Q: What are the two sequences?

A: The target, a ROK family protein from Gammaproteobacteria, possibly a single domain of it: MDDCHISAICKAANKGDLLATEVIEHVGRYLGKAISIAINLFNPQKVVIAGEIIEADKILLPAIQGCINTQVLKNFRQNLPVVTSQLDHQSAIGAFALAKRAMLNGVLLQRLLEN

The starting antibody Fv: VH: QVQLVQSGAEVKKPGSSVKVSCKASGGSVSRAKIGWVRQAPGQGLEWVGSVVSALGLTNYARKFQGRVTITADKSSNIAYMELTSLRFEDTAVYYCARDEPLLVKSDSDRYVHAMAVWGQGTTVTVSS VL: QSALTQPPSASGSPGQSVTISCTGTYNDVGIFNYISWYQQHAGKVPKLMIFEVSERPSGVPDRFSGSKSGNTASLTVSGLQAEDEADYYCSSYVKATGTYVFGGGTKLTVL

Co-folded model of the target and the binder:
Amino acid sequence: MDDCHISAICKAANKGDLLATEVIEHVGRYLGKAISIAINLFNPQKVVIAGEIIEADKILLPAIQGCINTQVLKNFRQNLPVVTSQLDHQSAIGAFALAKRAMLNGVLLQRLLEN
Amino acid sequence: QVQLVQSGAEVKKPGSSVKVSCKASGGSVSRAKIGWVRQAPGQGLEWVGSVVSALGLTNYARKFQGRVTITADKSSNIAYMELTSLRFEDTAVYYCARDEPLLVKSDSDRYVHAMAVWGQGTTVTVSS
Amino acid sequence: QSALTQPPSASGSPGQSVTISCTGTYNDVGIFNYISWYQQHAGKVPKLMIFEVSERPSGVPDRFSGSKSGNTASLTVSGLQAEDEADYYCSSYVKATGTYVFGGGTKLTVL
Repeated sequence: MDDCHISAICKAANKGDLLATEVIEHVGRYLGKAISIAINLFNPQKVVIAGEIIEADKILLPAIQGCINTQVLKNFRQNLPVVTSQLDHQSAIGAFALAKRAMLNGVLLQRLLEN
Repeated sequence: QVQLVQSGAEVKKPGSSVKVSCKASGGSVSRAKIGWVRQAPGQGLEWVGSVVSALGLTNYARKFQGRVTITADKSSNIAYMELTSLRFEDTAVYYCARDEPLLVKSDSDRYVHAMAVWGQGTTVTVSS
Repeated sequence: QSALTQPPSASGSPGQSVTISCTGTYNDVGIFNYISWYQQHAGKVPKLMIFEVSERPSGVPDRFSGSKSGNTASLTVSGLQAEDEADYYCSSYVKATGTYVFGGGTKLTVL
């Protein structure tokens, strides 16, 4: 299904493929912008990133962290862990529950998850 | 072996536009990242923008956003940079460059975010 | 707006070592590991000498080396030769925006 395409892209990016790397970095910039907005709105204690895309975390996380470093209020990004979760499909329902409860009640995070 | 050959020199009036071409041989322009870098007389290198045409992805330096369009045509294997609303300060040599996998000491090839292959440059002169 | 700062000039005698610095700002430093160095002889096109801080493309001699400490990247040219006389530019790929920035360039003179 669609999930096998994501893993194939991640594997290609991890091996240095130009197009796959650009795809992962582009996704990372989009996620990083959305995550930065969420951090500024909710001041969370932790950010957990889940989904098959984290297979390319060495490419993805630097793009996300770069956005946070430039777009998040200094008080909110100090000592803010940004980590990945290796949940499989059977456990994926809980992965996003690690975000602050106030954020998860908002429409914004559901739109990010569905995007 | 990739080579980049650019269009010839241009003389333009202020307020007009210029479109510089960059033809690739030995590799696909659409599946590569093609960047544009300019150098005003006696000045340093300044990044203008880039395109990855196969993905429809463009990035422009903030200073040029709204005035520059970078494209690539798969069928002709030519990349283009168009700069509009030209000013005297836009007088420069404009280079295209290709970001491609490089051999490293410890690895075979990988994408490294560096401009390894350069065109010969196109002089654009903006004068009244 | 962020810029990479290089000294405008550097010099050395044949056989000596010369180090050229490239300093980024706070906004460029947190993921600042995509640093490249370009050599440009007068009237010629730039040539990639170093990428990813310290890696050399095939065909670049090992007397060209790169390093980074904090907000500053360095290009060191050891065993200086007359043909090393050129302008040297550092560059950074900004992963957060997908853009590049260049330093102002350093004119290296060989005495």

Q: Where is the site?

A: It is mostly helical, spanning target residues Ala13 to Arg29, with Gly16 in a loop, and Lys58 to Thr70. Antibody residues are marked HC for the heavy chain or LC for the light chain, numbered sequentially along each; unmarked residues are the target's. Every structure and binding effect here is computed rather than measured.

Q: What does the first step, LC Gly98Asn, do?

A: Predicted binding is much weaker than for the starting design. This CDR-L3 glycine only grazes Arg29, and with asparagine the antibody has no reliable modelled placement. So slight a contact does not explain the loss; the loop may need glycine's small size or backbone freedom.

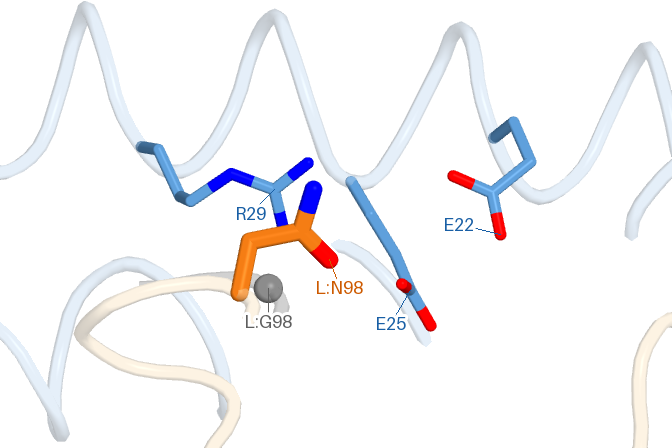
LC Gly98Asn overlaid on the earlier pose near Glu22, Glu25 and Arg29, with the old side chain gray, the new one orange and target residues blue. Dashes in these pictures mark polar contacts in a single prediction; the discussion ignores those that don't recur across predictions.

Q: And HC Arg110Tyr?

A: It is expected to hurt badly. The arginine, in CDR-H3, just brushes Gly16, and the tyrosine variant finds no dependable pose. Little direct contact is at stake, so perhaps the broad, rigid ring is hard to accommodate.

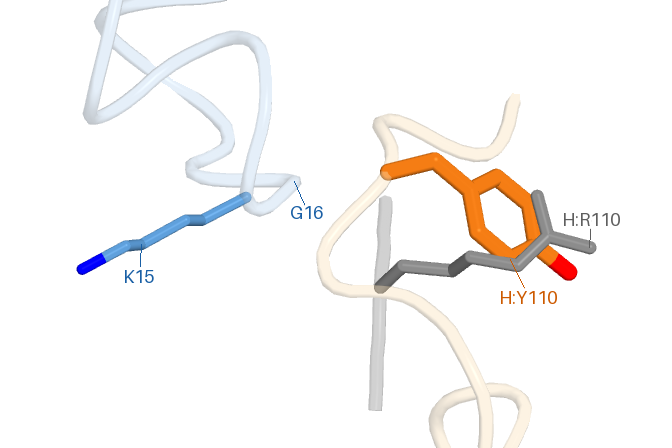
HC Arg110Tyr overlaid on the earlier pose, with the target's Lys15 and Gly16.

Q: What about HC Val52His?

A: This replacement is expected to reduce affinity sharply. The CDR-H2 valine rests against Glu22, which also forms a salt bridge with HC Lys33. With histidine, the complex cannot be modelled with confidence, possibly because a larger, polar ring crowds that pairing.

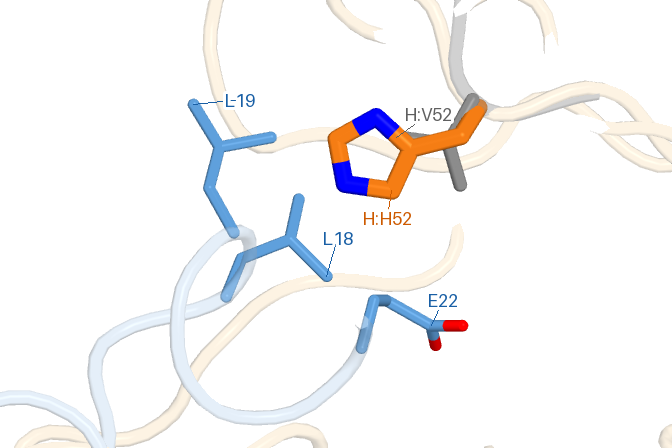
HC Val52His overlaid on the earlier pose, beside Leu18, Leu19 and Glu22.

Q: How does HC Arg110Leu fare?

A: Predicted binding is stronger, and this becomes the best design so far. Where arginine hardly reaches Gly16, leucine settles against Asn14 and Ile59. Other contacts appear too: HC Lys33 meets Leu18, HC Tyr111 meets Gly16, and the backbone of HC Asp109 hydrogen-bonds to that of Gly16. A compact hydrophobic side chain seems to seat CDR-H3 in a way that neither arginine nor tyrosine does.

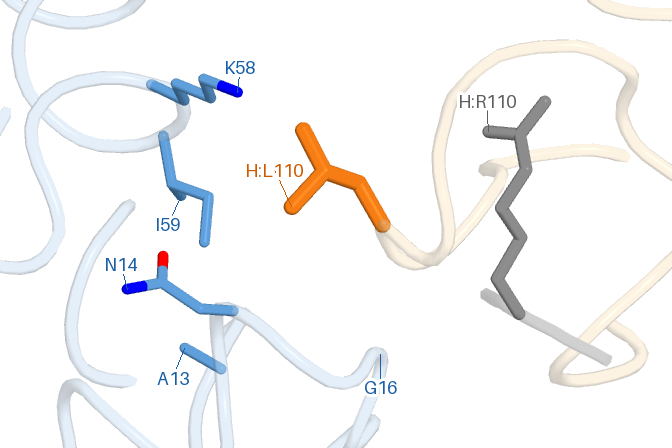
HC Arg110Leu near Ala13, Asn14, Gly16, Lys58 and Ile59, with the previous binder overlaid on the new pose.

Q: With HC Leu110 in place, what does HC Leu55Met do?

A: Predicted binding is far weaker than for the best design so far. This CDR-H2 leucine lies against the target's Leu19, Val23 and Leu112, and makes a backbone hydrogen bond to the target's Arg111. Methionine is also hydrophobic, yet gives no trustworthy pose, suggesting that the patch favors leucine's branched shape.

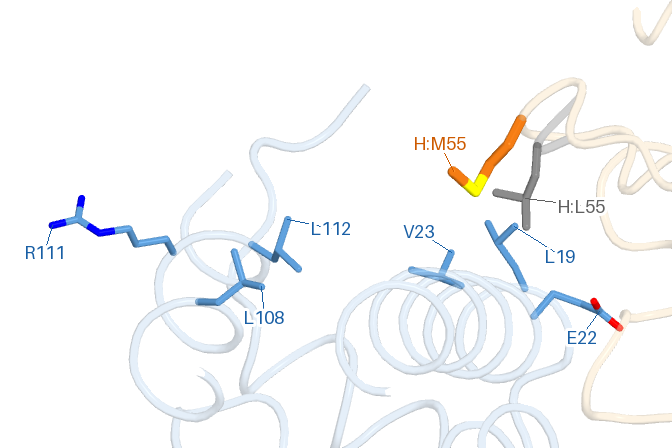
HC Leu55Met with the target's Leu19, Glu22, Val23, Leu108, Arg111 and Leu112.

Q: What about LC Gly98Asn on this background?

A: Again it is expected to hurt severely. The glycine still has only a glancing contact with Arg29, and asparagine again leaves the placement uncertain. The difficulty probably lies in CDR-L3 itself, since the heavy-chain change does not relieve it.

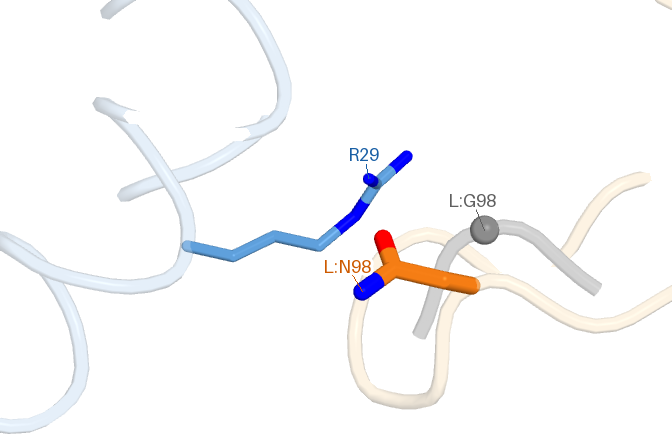
LC Gly98Asn overlaid on the earlier pose, next to Arg29.

Q: And LC Phe32Trp?

A: It is expected to reduce affinity. The CDR-L1 phenylalanine covers Pro62, Gln65 and Gly66, whereas tryptophan keeps no consistent contact with the target. A single ring can lie close to a helix where glycine leaves it exposed; the double ring may be too large to do so here.

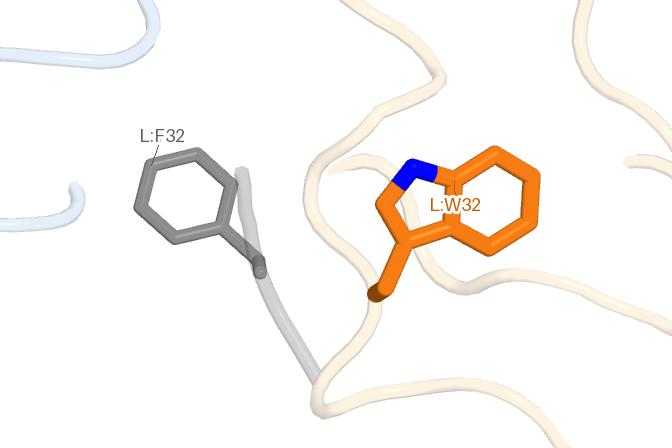
LC Phe32Trp, with the previous binder overlaid on the new pose.

Q: What happens with HC His113Ala?

A: Predicted binding becomes much weaker. The CDR-H3 histidine hydrogen-bonds to Glu25, which alanine's methyl group cannot do, and no convincing pose emerges. That carboxylate likely needs its polar partner.

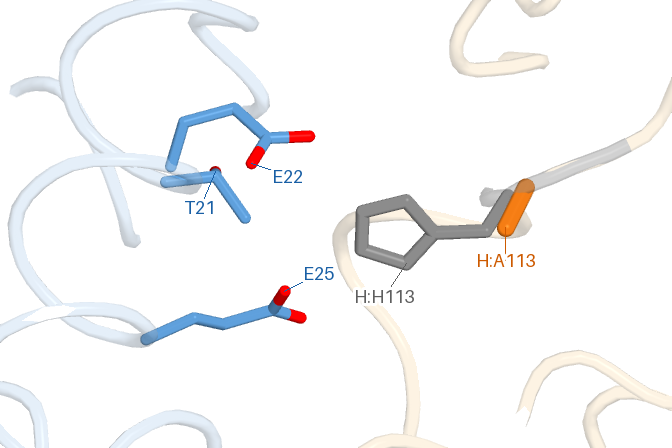
HC His113Ala beside Thr21, Glu22 and Glu25.

Q: What does HC Val52Ile do?

A: It is expected to hurt a great deal. Isoleucine adds just one carbon to the valine touching Glu22, yet the antibody no longer docks reliably in the prediction. Since histidine also fares poorly, limited room is a likelier cause than polarity.

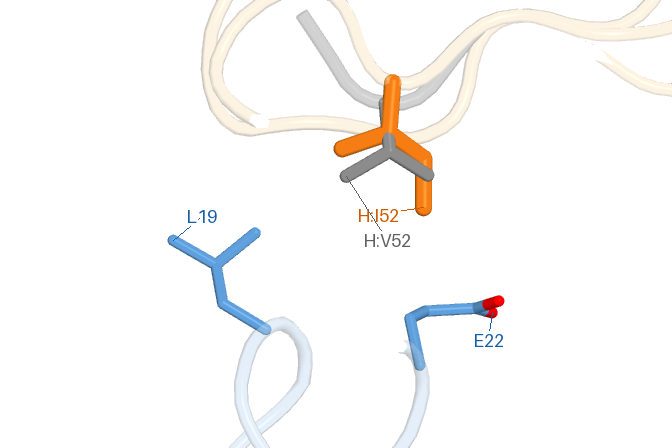
HC Val52Ile beside Leu19 and Glu22.

Q: How about LC Asn27Tyr?

A: The replacement is expected to reduce affinity greatly. This CDR-L1 asparagine touches Asn69 and hydrogen-bonds to it, while the tyrosine variant has no well-defined pose. Tyrosine's hydroxyl sits much farther from the backbone, on a bulky ring, and probably cannot reproduce that close fit.

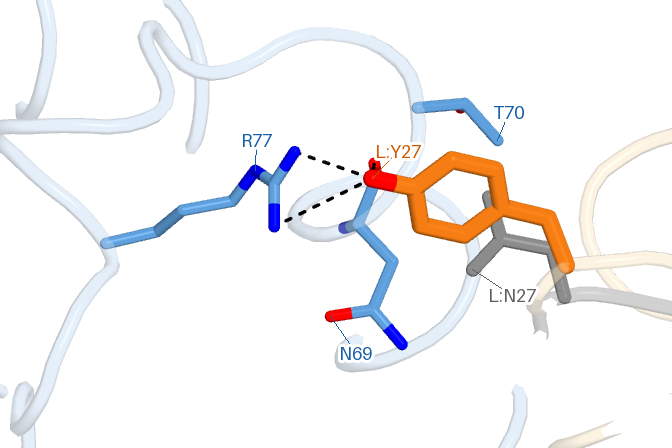
LC Asn27Tyr with the target's Asn69, Thr70 and Arg77.

Q: And HC Tyr111Asp?

A: Predicted binding is far weaker. The CDR-H3 tyrosine spreads across Gly16, Leu18 and Thr21; with aspartate, the arrangement of the complex is uncertain. A short, charged side chain presumably leaves that surface uncovered and brings negative charge toward Glu25.

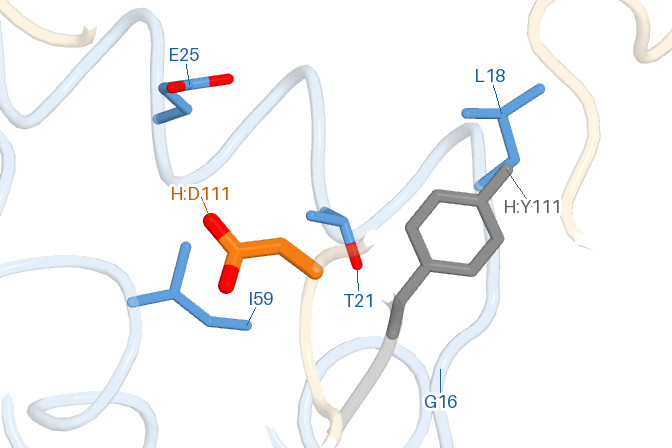
HC Tyr111Asp among Gly16, Leu18, Thr21, Glu25 and Ile59.

Q: What comes of LC Lys95Phe?

A: It is expected to enhance affinity, and joins HC Leu110 in the best design so far. The CDR-L3 lysine makes a salt bridge with Glu25 and a hydrogen bond to the backbone of Ile59. Phenylalanine gives up both, but still lies against Glu25, Pro62 and Ala63 and keeps the backbone hydrogen bond to Arg29. LC Phe32 also loses touch with Gly66. The contacts alone do not explain the gain; plausibly, a ring buries this partly nonpolar surface at less cost than a charged amine, which must shed water.

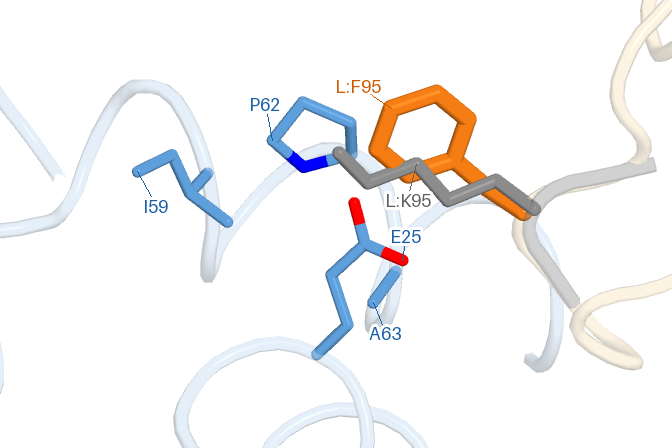
LC Lys95Phe with Glu25, Ile59, Pro62 and Ala63.

Q: What about LC Tyr93Glu?

A: This step is expected to hurt considerably. The CDR-L3 tyrosine leans on Glu25 and hydrogen-bonds to it. Glutamate forms a salt bridge with Arg29 but puts its negative charge close to that of Glu25. Elsewhere, LC Tyr26 gains contact with Asn69 and LC Ala96 loses contact with Gly66. Repulsion and the lost hydrogen bond appear to outweigh the new bridge.

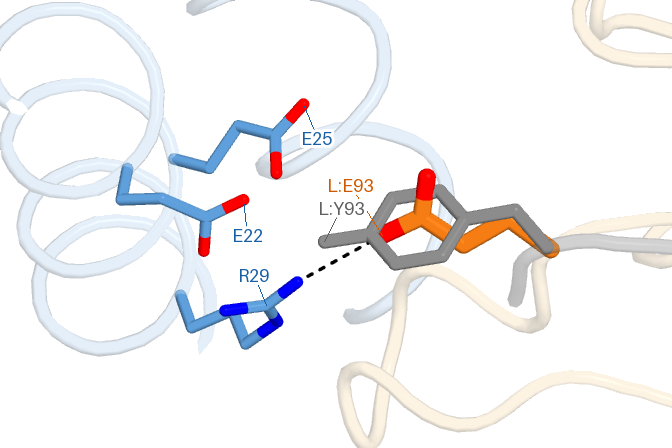
LC Tyr93Glu near Glu22, Glu25 and Arg29.

Q: And HC Asp109Gly?

A: Predicted binding is stronger, so the replacement is kept. The CDR-H3 aspartate touches Lys15 and shares a backbone hydrogen bond with Gly16. Glycine keeps only that bond, and LC Asn27 loses its hydrogen bond to Asn69. These losses do not account for the improvement; glycine may let the loop adopt its bound shape with less strain.

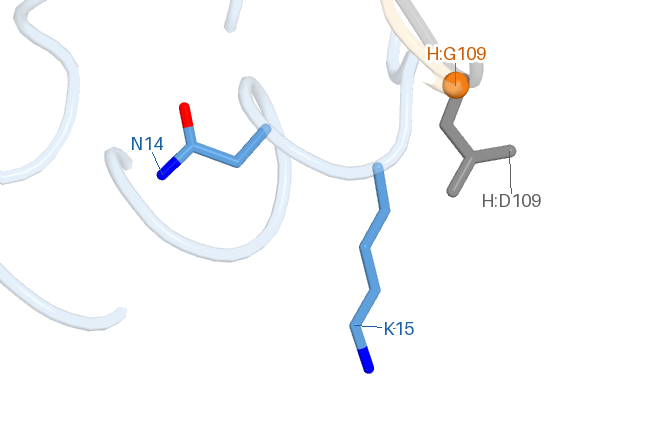
HC Asp109Gly beside Asn14 and Lys15.

Q: Which design is best overall?

A: The one combining HC Asp109Gly/Arg110Leu with LC Lys95Phe. Its predicted binding is much stronger than the starting design's, and its interface is modelled with confidence.

Its sequence: VH: QVQLVQSGAEVKKPGSSVKVSCKASGGSVSRAKIGWVRQAPGQGLEWVGSVVSALGLTNYARKFQGRVTITADKSSNIAYMELTSLRFEDTAVYYCARDEPLLVKSDSGLYVHAMAVWGQGTTVTVSS VL: QSALTQPPSASGSPGQSVTISCTGTYNDVGIFNYISWYQQHAGKVPKLMIFEVSERPSGVPDRFSGSKSGNTASLTVSGLQAEDEADYYCSSYVFATGTYVFGGGTKLTVL

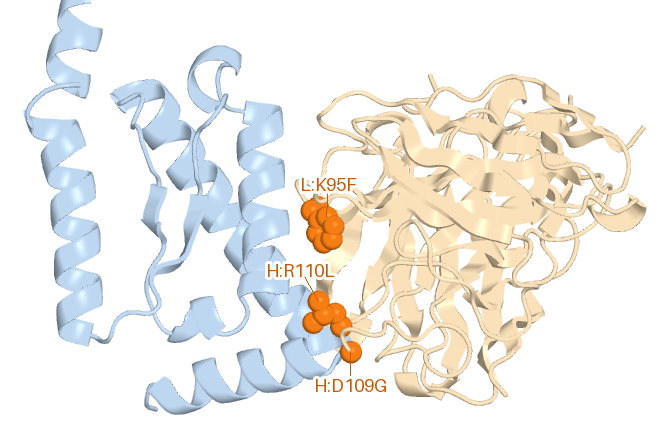
The whole final complex, with the target pale blue, the binder pale orange and side chains that differ from the start as orange spheres.

Q: What does this target want from a binder?

A: The predictions favor closely fitted, mostly uncharged side chains. In CDR-H3, that means glycine at HC 109 with its backbone bonded to Gly16, leucine at HC 110 against Asn14 and Ile59, and tyrosine at HC 111 over Leu18 and Thr21. In CDR-H2, small HC Val52 suits Glu22, and branched HC Leu55 suits Leu19 and Val23. The light chain does best with phenylalanines at LC 32 and LC 95 around Pro62, a compact asparagine at LC 27 by Asn69, and glycine at LC 98.

The target's glutamates have polar partners throughout the favored design: HC Lys33 for Glu22, although that lysine is never varied, and HC His113 and LC Tyr93 for Glu25. The predictions argue against removing Glu25's hydrogen bonds, placing acidic side chains near it, or adding bulk at HC 52, LC 27, LC 32 or LC 98. Even conservative replacements can be costly here, and a salt bridge alone does not assure stronger predicted binding.